User: The target is dihydrofolate reductase from Bacillota: MNIIAAADKNWGIGKDNRLLDHIPEDMKFFRETTKGKAVIMGKNTFLSFPNQKPLPNRLNIVLTHDESFAAEGISVCKSISDAVELAKKTYSDEDIFFIGGEAVYRDAVPFCDTAYITKIDNKYEADRFLVNFDELQDWSVKCEEMIKCESGLYITFVTYVKNK
The starting minibinder is: MKYSVKELFRISIEKVRAGKAKMSDFYETLKKYDEKELRELKRLFKEEIEKTEDPEEKKRLKKFFGDVVHSYYMLNYYYD

Structure prediction before any mutation:
Amino acid sequence: MNIIAAADKNWGIGKDNRLLDHIPEDMKFFRETTKGKAVIMGKNTFLSFPNQKPLPNRLNIVLTHDESFAAEGISVCKSISDAVELAKKTYSDEDIFFIGGEAVYRDAVPFCDTAYITKIDNKYEADRFLVNFDELQDWSVKCEEMIKCESGLYITFVTYVKNK
Amino acid sequence: MKYSVKELFRISIEKVRAGKAKMSDFYETLKKYDEKELRELKRLFKEEIEKTEDPEEKKRLKKFFGDVVHSYYMLNYYYD
């Protein structure tokens, strides 16, 4: 299964329940990579969506222990194991994505063999962080591609894979 | 109907100050904005926030502005 995230130079991923930046080129990559597939997220990530609507054309699974939490067009699970079991009813492992936030990413690493990490060539004030995949000995870079965004910002699309 | 940038800004400030602002009032306009329109809207909000002296009103404006920017990008890049 896959992690997909954007992180700054310090592996920051968020501040005050928001993205560190809005980068059209990365957001297009996210959409094209996850479209038609399953996405697993924490409750706060879902609540950050406009009008609290699920991402269209995707199976949206929200992880929470809040038994009263419900919304139209989502599936709610209490654990990653339950969310994975639900997603696997329709999707293969390569089509299942963890999309945040911090706790979901952290707990998802053991379930994943691939991570699509957009490295942002900037430093933001952050209060949420992704694990540093460059420090994980059982993970390595498969490929990477640096681009210059229309804004002038540099980002690198890095694919990490778990070593056999 | 698409609000001009100045119309959206004026209505937003008016509703935030009245305690009646809702993001859902602006989604249809934001879906139709391009990056140039968003840049102009950002400039207007940043100027208004800077000159707002009341800390509580400034906080509400900052929150609403953040929600506007976030909604623009989500609606234009994740949802379509």
All structures and binding outcomes here are computed predictions, with no experiment behind them.

The binder's last residue, Asp80, only grazes the target's Arg31. Would D80E leave predicted binding any different from the starting design's?

Model: No, essentially no different. Glu80 rests against Arg31, but the longer acid brings no evident benefit, and the starting design remains the current lead.

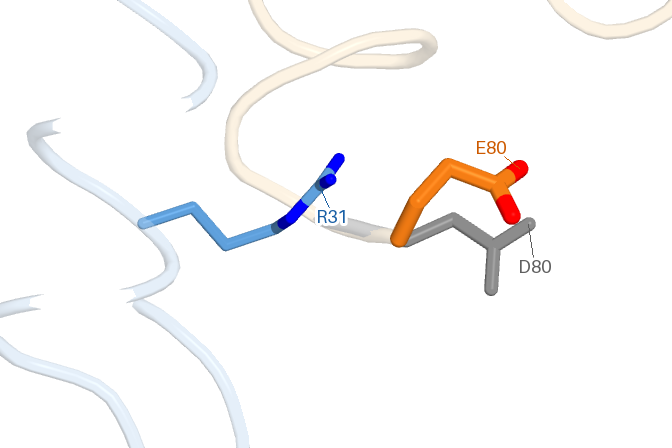
D80E beside target Arg31, with the old side chain gray, the new one orange and the target blue. The close-ups each come from a single predicted structure, whose polar contacts are dashed; the text follows the consensus of the predictions, so the two can differ.

User: Next come Y27Q, K63R, Y77K and Y78R together. In binder helix 2, Tyr27 touches the target's Pro50 and Asn51. In helix 4, Lys63 hydrogen-bonds through its backbone to Arg18, Tyr77 meets Pro24, Met27 and Lys28, and Tyr78 meets Met27, Phe30, Leu55 and Arg58. Is predicted binding unchanged?

Model: No, it drops sharply, and no reliable complex emerges. Trading aromatic rings for polar or charged chains probably suits this largely nonpolar surface poorly, though no single replacement can be blamed.

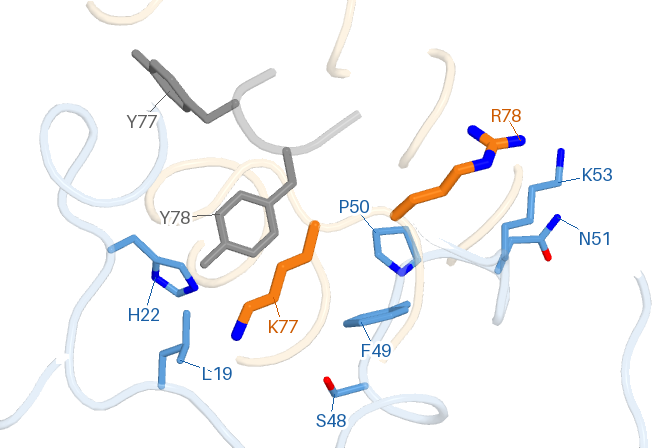
Y78R and Y77K, with the variant overlaid on the earlier pose, near target His22, Phe49 and Pro50.

User: Tyr79, in the binder's final loop, lies against the target's Pro50 and Lys53 through Pro56, and hydrogen-bonds to the Lys53 backbone. Tell me if Y79D compromises predicted binding.

Model: Yes, severely, leaving no trustworthy placement. A short, charged aspartate presumably cannot cover this proline-rich loop as a ring does.

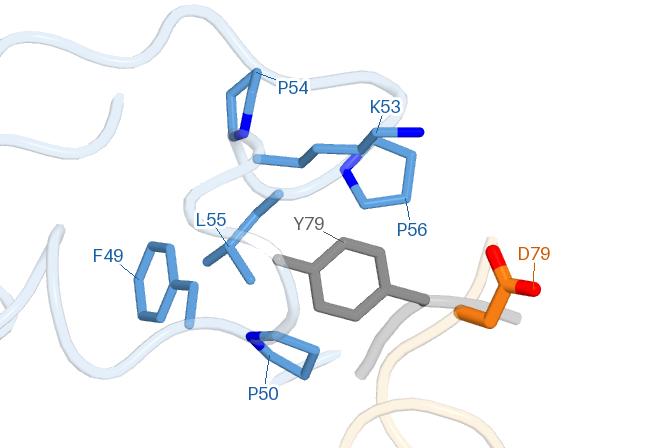
Y79D with target Phe49, Pro50 and Lys53 through Pro56.

User: Binder Tyr78 sits against the target's Met27, Phe30 and Leu55, with a backbone hydrogen bond to Arg58. Would Y78W be expected to bind better or worse than the current lead?

Model: Far better, in the prediction. Trp78 keeps those contacts and adds a hydrogen bond to the Met27 backbone. The larger indole probably fills the hydrophobic site more fully while its NH supplies a donor. This candidate becomes the current lead.

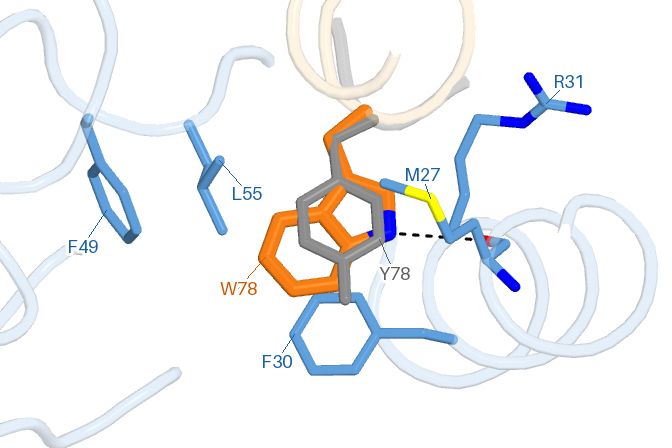
Y78W among target Met27, Phe30, Arg31, Phe49 and Leu55.

User: Consider K46R, G66R, D67E and W78R. Lys46, in helix 3, has no lasting target contact. In helix 4, Gly66 skims the target's Arg18, Asp67 forms a salt bridge with it, and Trp78 occupies the hydrophobic site. Is this a stronger or weaker predicted binder than the current lead?

Model: A much weaker one, with no dependable pose. Putting charge in the hydrophobic site, or another arginine beside Arg18, could explain it, but the effects cannot be separated.

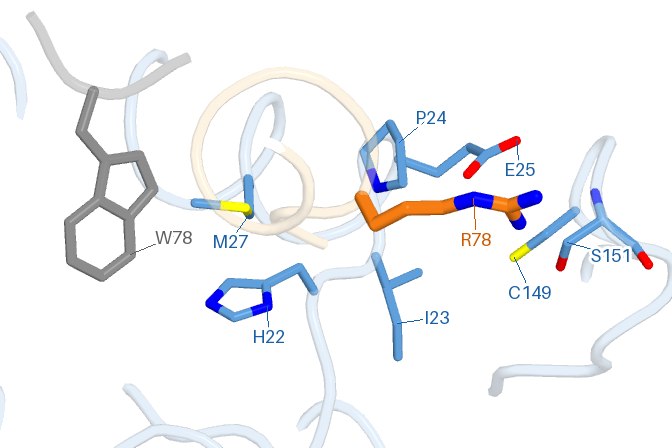
W78R, with the variant overlaid on the earlier pose, near target His22, Pro24 and Met27.

User: Asn76, in binder helix 4, just brushes the target's Arg31. Would N76Y make any difference to predicted binding?

Model: Yes, it is weaker. Tyr76 finds no lasting partner, and binder Tyr73 loses contact with the target's Pro24. The added bulk may disturb its neighbours without reaching anything useful.

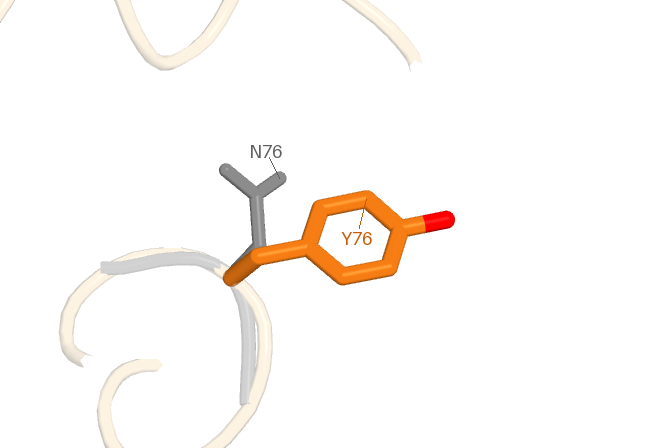
N76Y, with no target residue close enough to draw.

User: Thr29, in binder helix 2, makes no consistent contact with the target. Does T29S leave predicted binding unchanged?

Model: Yes, about unchanged. Ser29 also stays clear of the target, so losing a methyl group seems to matter little. The current lead keeps Thr29.

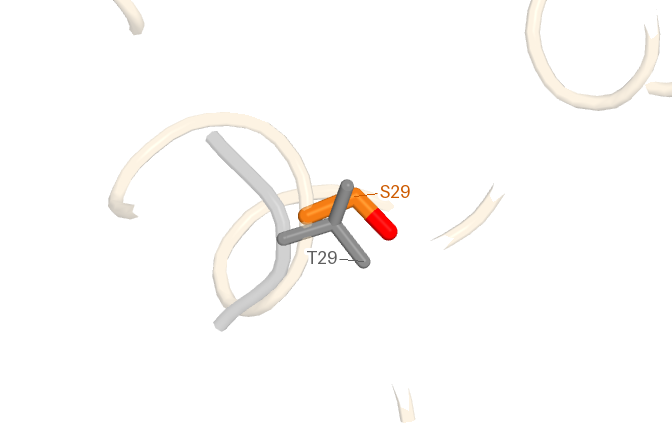
T29S, with no target residue within drawing range.

User: Now take Y3F, D67E, H70Y and D80N. Tyr3, in a binder loop, is off the interface, Asp67 pairs with the target's Arg18, and Asp80 grazes Arg31. His70, in helix 4, hydrogen-bonds to His22 and the Ser48 backbone. Tell me if these compromise predicted binding.

Model: Yes, badly. Tyr70 touches Arg18, His22, Ser48 and Pro50 and hydrogen-bonds to Ser48, while the Asn80 backbone bonds to Arg31. But Glu67 forms no salt bridge, and the hydrogen bonds from Lys63 to Arg18 and Trp78 to Met27 disappear. Those losses may outweigh the gains, though which replacement causes them is unclear.

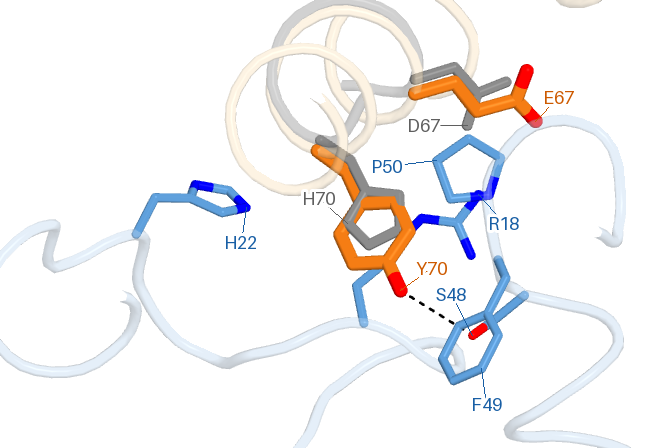
H70Y and D67E with target Arg18, His22, Ser48 and Pro50.

User: What about E35D, G66I, D67N and L75M? Glu35, in helix 3, skims the target's Pro24. In helix 4, Gly66 and Asp67 face Arg18, and Leu75 leans on Pro50. Would this candidate be expected to bind better or worse than the current lead?

Model: Much worse, and the prediction cannot place it with confidence. Neutral Asn67 gives up the charge pairing with Arg18, which is one possible cause among these changes.

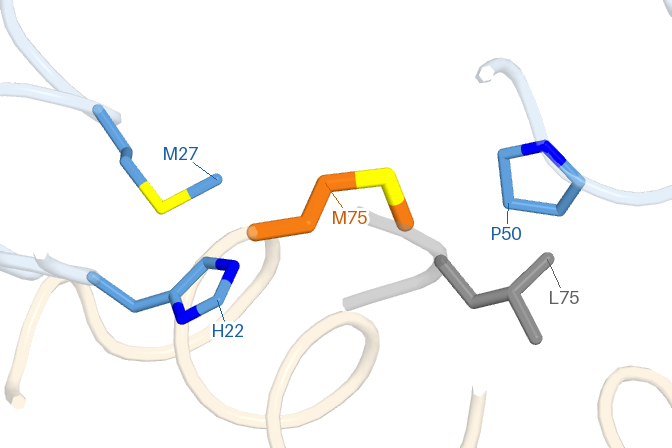
L75M, with the variant overlaid on the earlier pose, near target His22, Met27 and Pro50.

User: Binder Tyr77 spans the target's Pro24, Met27 and Lys28, and its backbone hydrogen-bonds to Arg31. Is the Y77H candidate a stronger or weaker predicted binder than the current lead?

Model: A weaker one. His77 keeps Pro24, Met27 and the backbone bond but loses Lys28. The smaller, more polar ring probably covers this target helix less well.

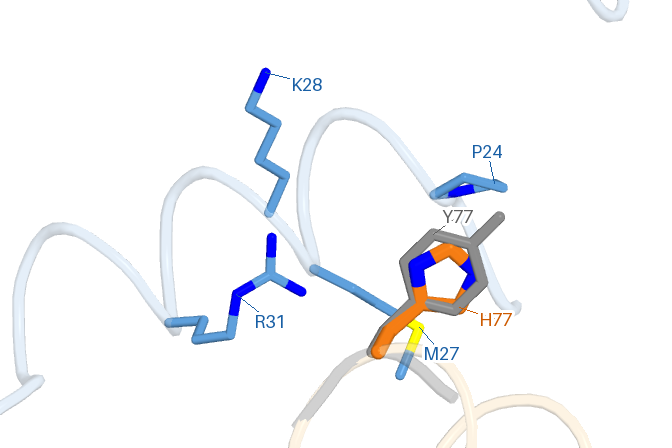
Y77H with target Pro24, Met27, Lys28 and Arg31.

User: Would Y77V, replacing that same tyrosine, change predicted binding relative to the current lead?

Model: Yes, it is far weaker. Val77 keeps Met27, Lys28 and the backbone bond but loses Pro24, and a new contact between binder Val69 and target His22 does not compensate. Alongside histidine, this suggests that the site needs a broad ring. Valine's branching also tends to suit helices poorly.

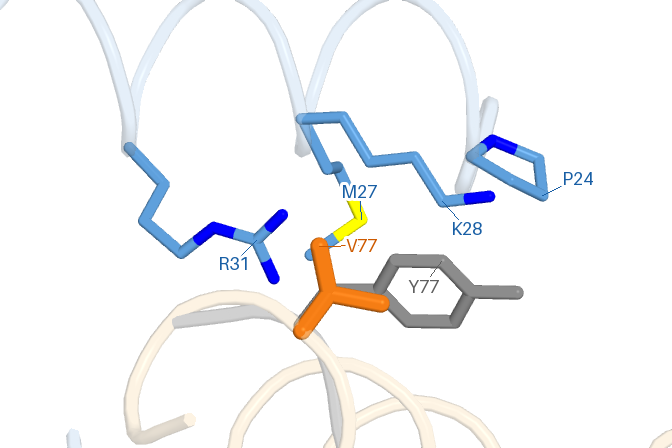
Y77V with target Pro24, Met27, Lys28 and Arg31.

User: Binder His70 rests on the target's His22 and hydrogen-bonds to it and to the Ser48 backbone. Does H70L leave predicted binding unchanged?

Model: No, it falls steeply, and no credible complex is found. Leucine's side chain cannot form hydrogen bonds, so it probably leaves polar target groups without a partner.

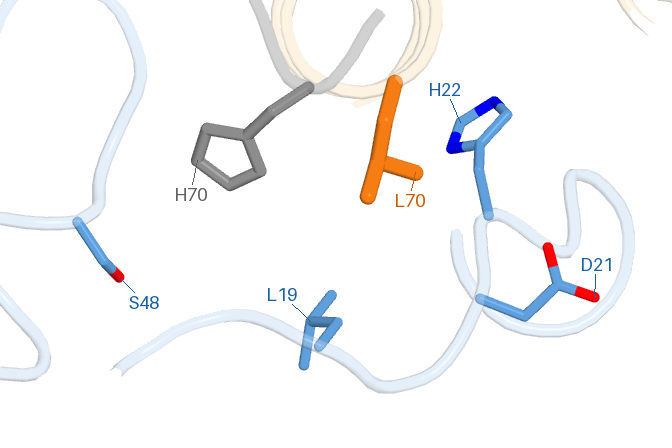
H70L near target Leu19, Asp21, His22 and Ser48.

User: Next are G66P, S71R, L75R and Y79F. In helix 4, Gly66 brushes the target's Arg18, Ser71 brushes Pro50, and Leu75 sits against Pro50. Tyr79 covers the proline-rich loop and bonds to Lys53. Tell me if these compromise predicted binding.

Model: Yes, heavily. Arg71 contacts Pro50 and hydrogen-bonds to Asn51, but binder Tyr27 loses both of those partners, and Arg75 holds no contact. Phe79 still covers the loop yet lacks the hydroxyl for the Lys53 bond. Arg71 may displace Tyr27, and Pro66 may strain the helix, but neither is tested alone.

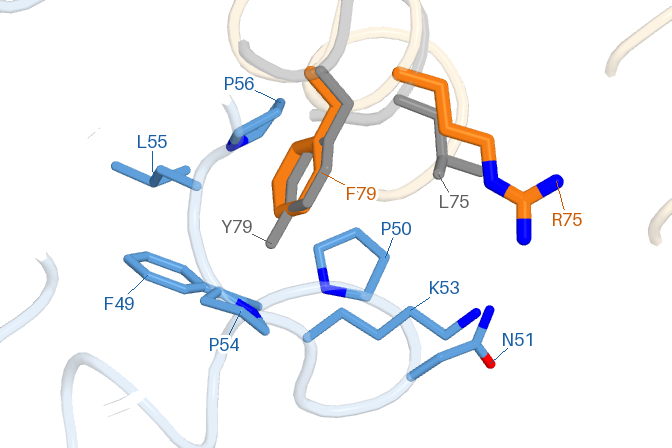
Y79F and L75R with target Phe49, Pro50, Asn51 and Lys53 through Pro56.

User: Y79A alone removes the binder ring that lies across the target's Pro50 and Lys53 through Pro56. Would it be expected to bind better or worse than the current lead?

Model: Far worse, by prediction. Ala79 retains only Pro56, with a new backbone hydrogen bond to Arg58. Neighbouring Trp78 also loses its Leu55 contact and its bond to Met27, so Tyr79 seems to help seat the tryptophan too.

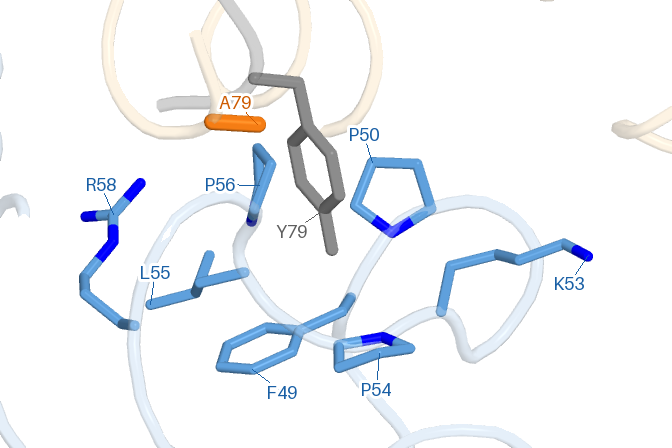
Y79A with target Pro50, Lys53 through Pro56, and Arg58.

User: Y73M, M74Q, N76S and Y77E all fall in helix 4. Tyr73 contacts the target's His22 and Met27 region, Met74 contacts Phe49 and Pro50, Asn76 grazes Arg31, and Tyr77 spans Pro24, Met27 and Lys28. Is this a stronger or weaker predicted binder than the current lead?

Model: A far weaker one, lacking any convincing pose. The binding face becomes less aromatic and more polar. Losing Tyr77 is costly on its own, but the other replacements may contribute.

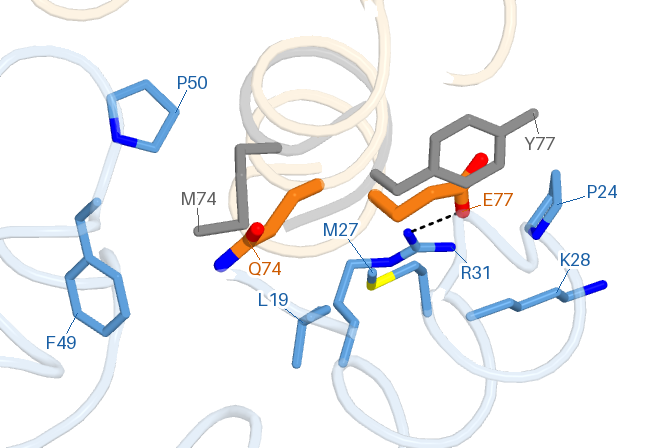
Y77E and M74Q with target Pro24, Met27, Lys28, Phe49 and Pro50.

User: Consider K63S, H70D, L75M and W78Y. Lys63 bonds through its backbone to the target's Arg18, despite their like charges. His70 bonds to His22 and Ser48, Leu75 touches Pro50, and Trp78 fills the site by Phe30. Would predicted binding differ from the current lead's?

Model: Yes, it is much weaker, with no reliable placement. Returning to Tyr78 undoes an earlier gain, but the starting design docks with that residue, so the others probably matter. A short, charged Asp70 is one suspect.

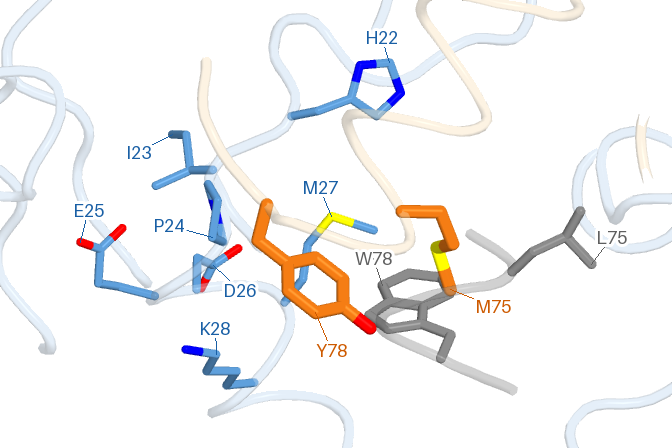
W78Y and L75M, with the variant overlaid on the earlier pose, near target His22 through Lys28.

User: Now take I13V, G66L, H70Q and S71A. Ile13, in helix 1, has no stable target contact. Gly66 skims the target's Arg18, His70 bonds to His22 and Ser48, and Ser71 skims Pro50. Is predicted binding unchanged?

Model: No, it goes up, and this candidate becomes the current lead. Leu66 lies against Arg18. Gln70 touches Arg18 and His22, keeps the His22 hydrogen bond, and bonds to the backbone of Leu19 instead of Ser48. Binder Met74 also gains Leu19, while Val13 and Ala71 add no contacts. A flexible amide may fit this polar site well, and leucine and alanine favor helices, but the credit belongs to the set.

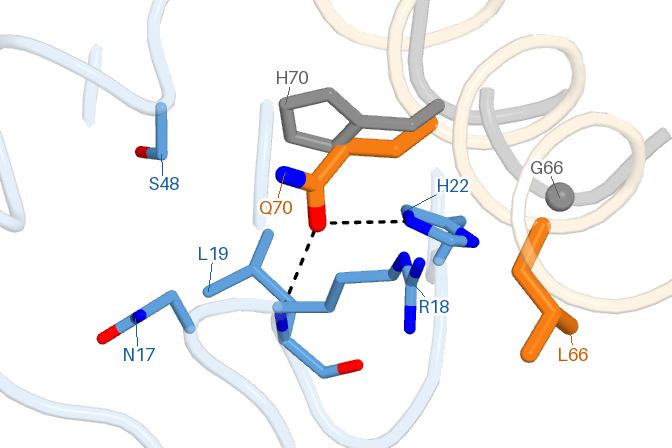
H70Q and G66L with target Asn17, Arg18, Leu19, His22 and Ser48.

User: Which design is best overall, and what does this target want from a binder?

Model: That last candidate, which carries I13V, G66L, H70Q, S71A and Y78W. It has a confidently modelled interface and is predicted to bind far better than the start: MKYSVKELFRISVEKVRAGKAKMSDFYETLKKYDEKELRELKRLFKEEIEKTEDPEEKKRLKKFFLDVVQAYYMLNYWYD

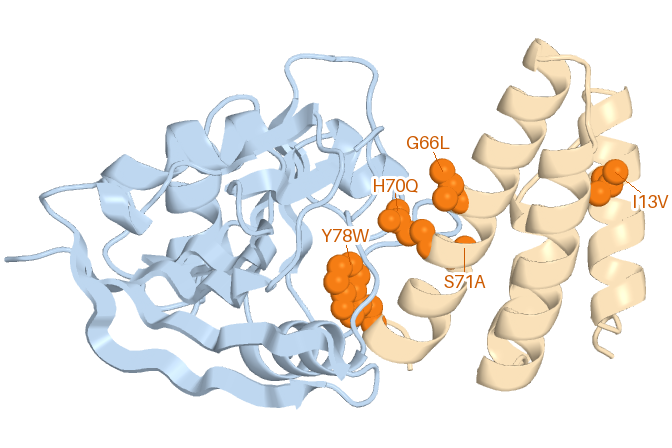
The final complex, with the target pale blue, the binder pale orange and side chains that differ from the start as orange spheres.

The predictions favor large aromatics where binder helix 4 ends: Tyr77 over the target's Pro24, Met27 and Lys28, Trp78 against Met27, Phe30 and Leu55, and Tyr79 across the proline-rich loop. Trp78 and Tyr79 also hydrogen-bond to the target's backbone. Binder Tyr27, Tyr73, Met74 and Leu75 extend this mostly nonpolar face, though none is tested alone.

Near the target's Arg18 and His22, the predictions favor a hydrogen-bonding side chain at binder position 70, either histidine or, in the best design, glutamine. That design also has Leu66 against Arg18 and retains the Asp67 salt bridge.

They disfavor smaller side chains at 77 and 79, leucine at 70, tyrosine at 76, and combinations that put charge into the aromatic cluster. Conservative replacements at 29 and 80 make little predicted difference.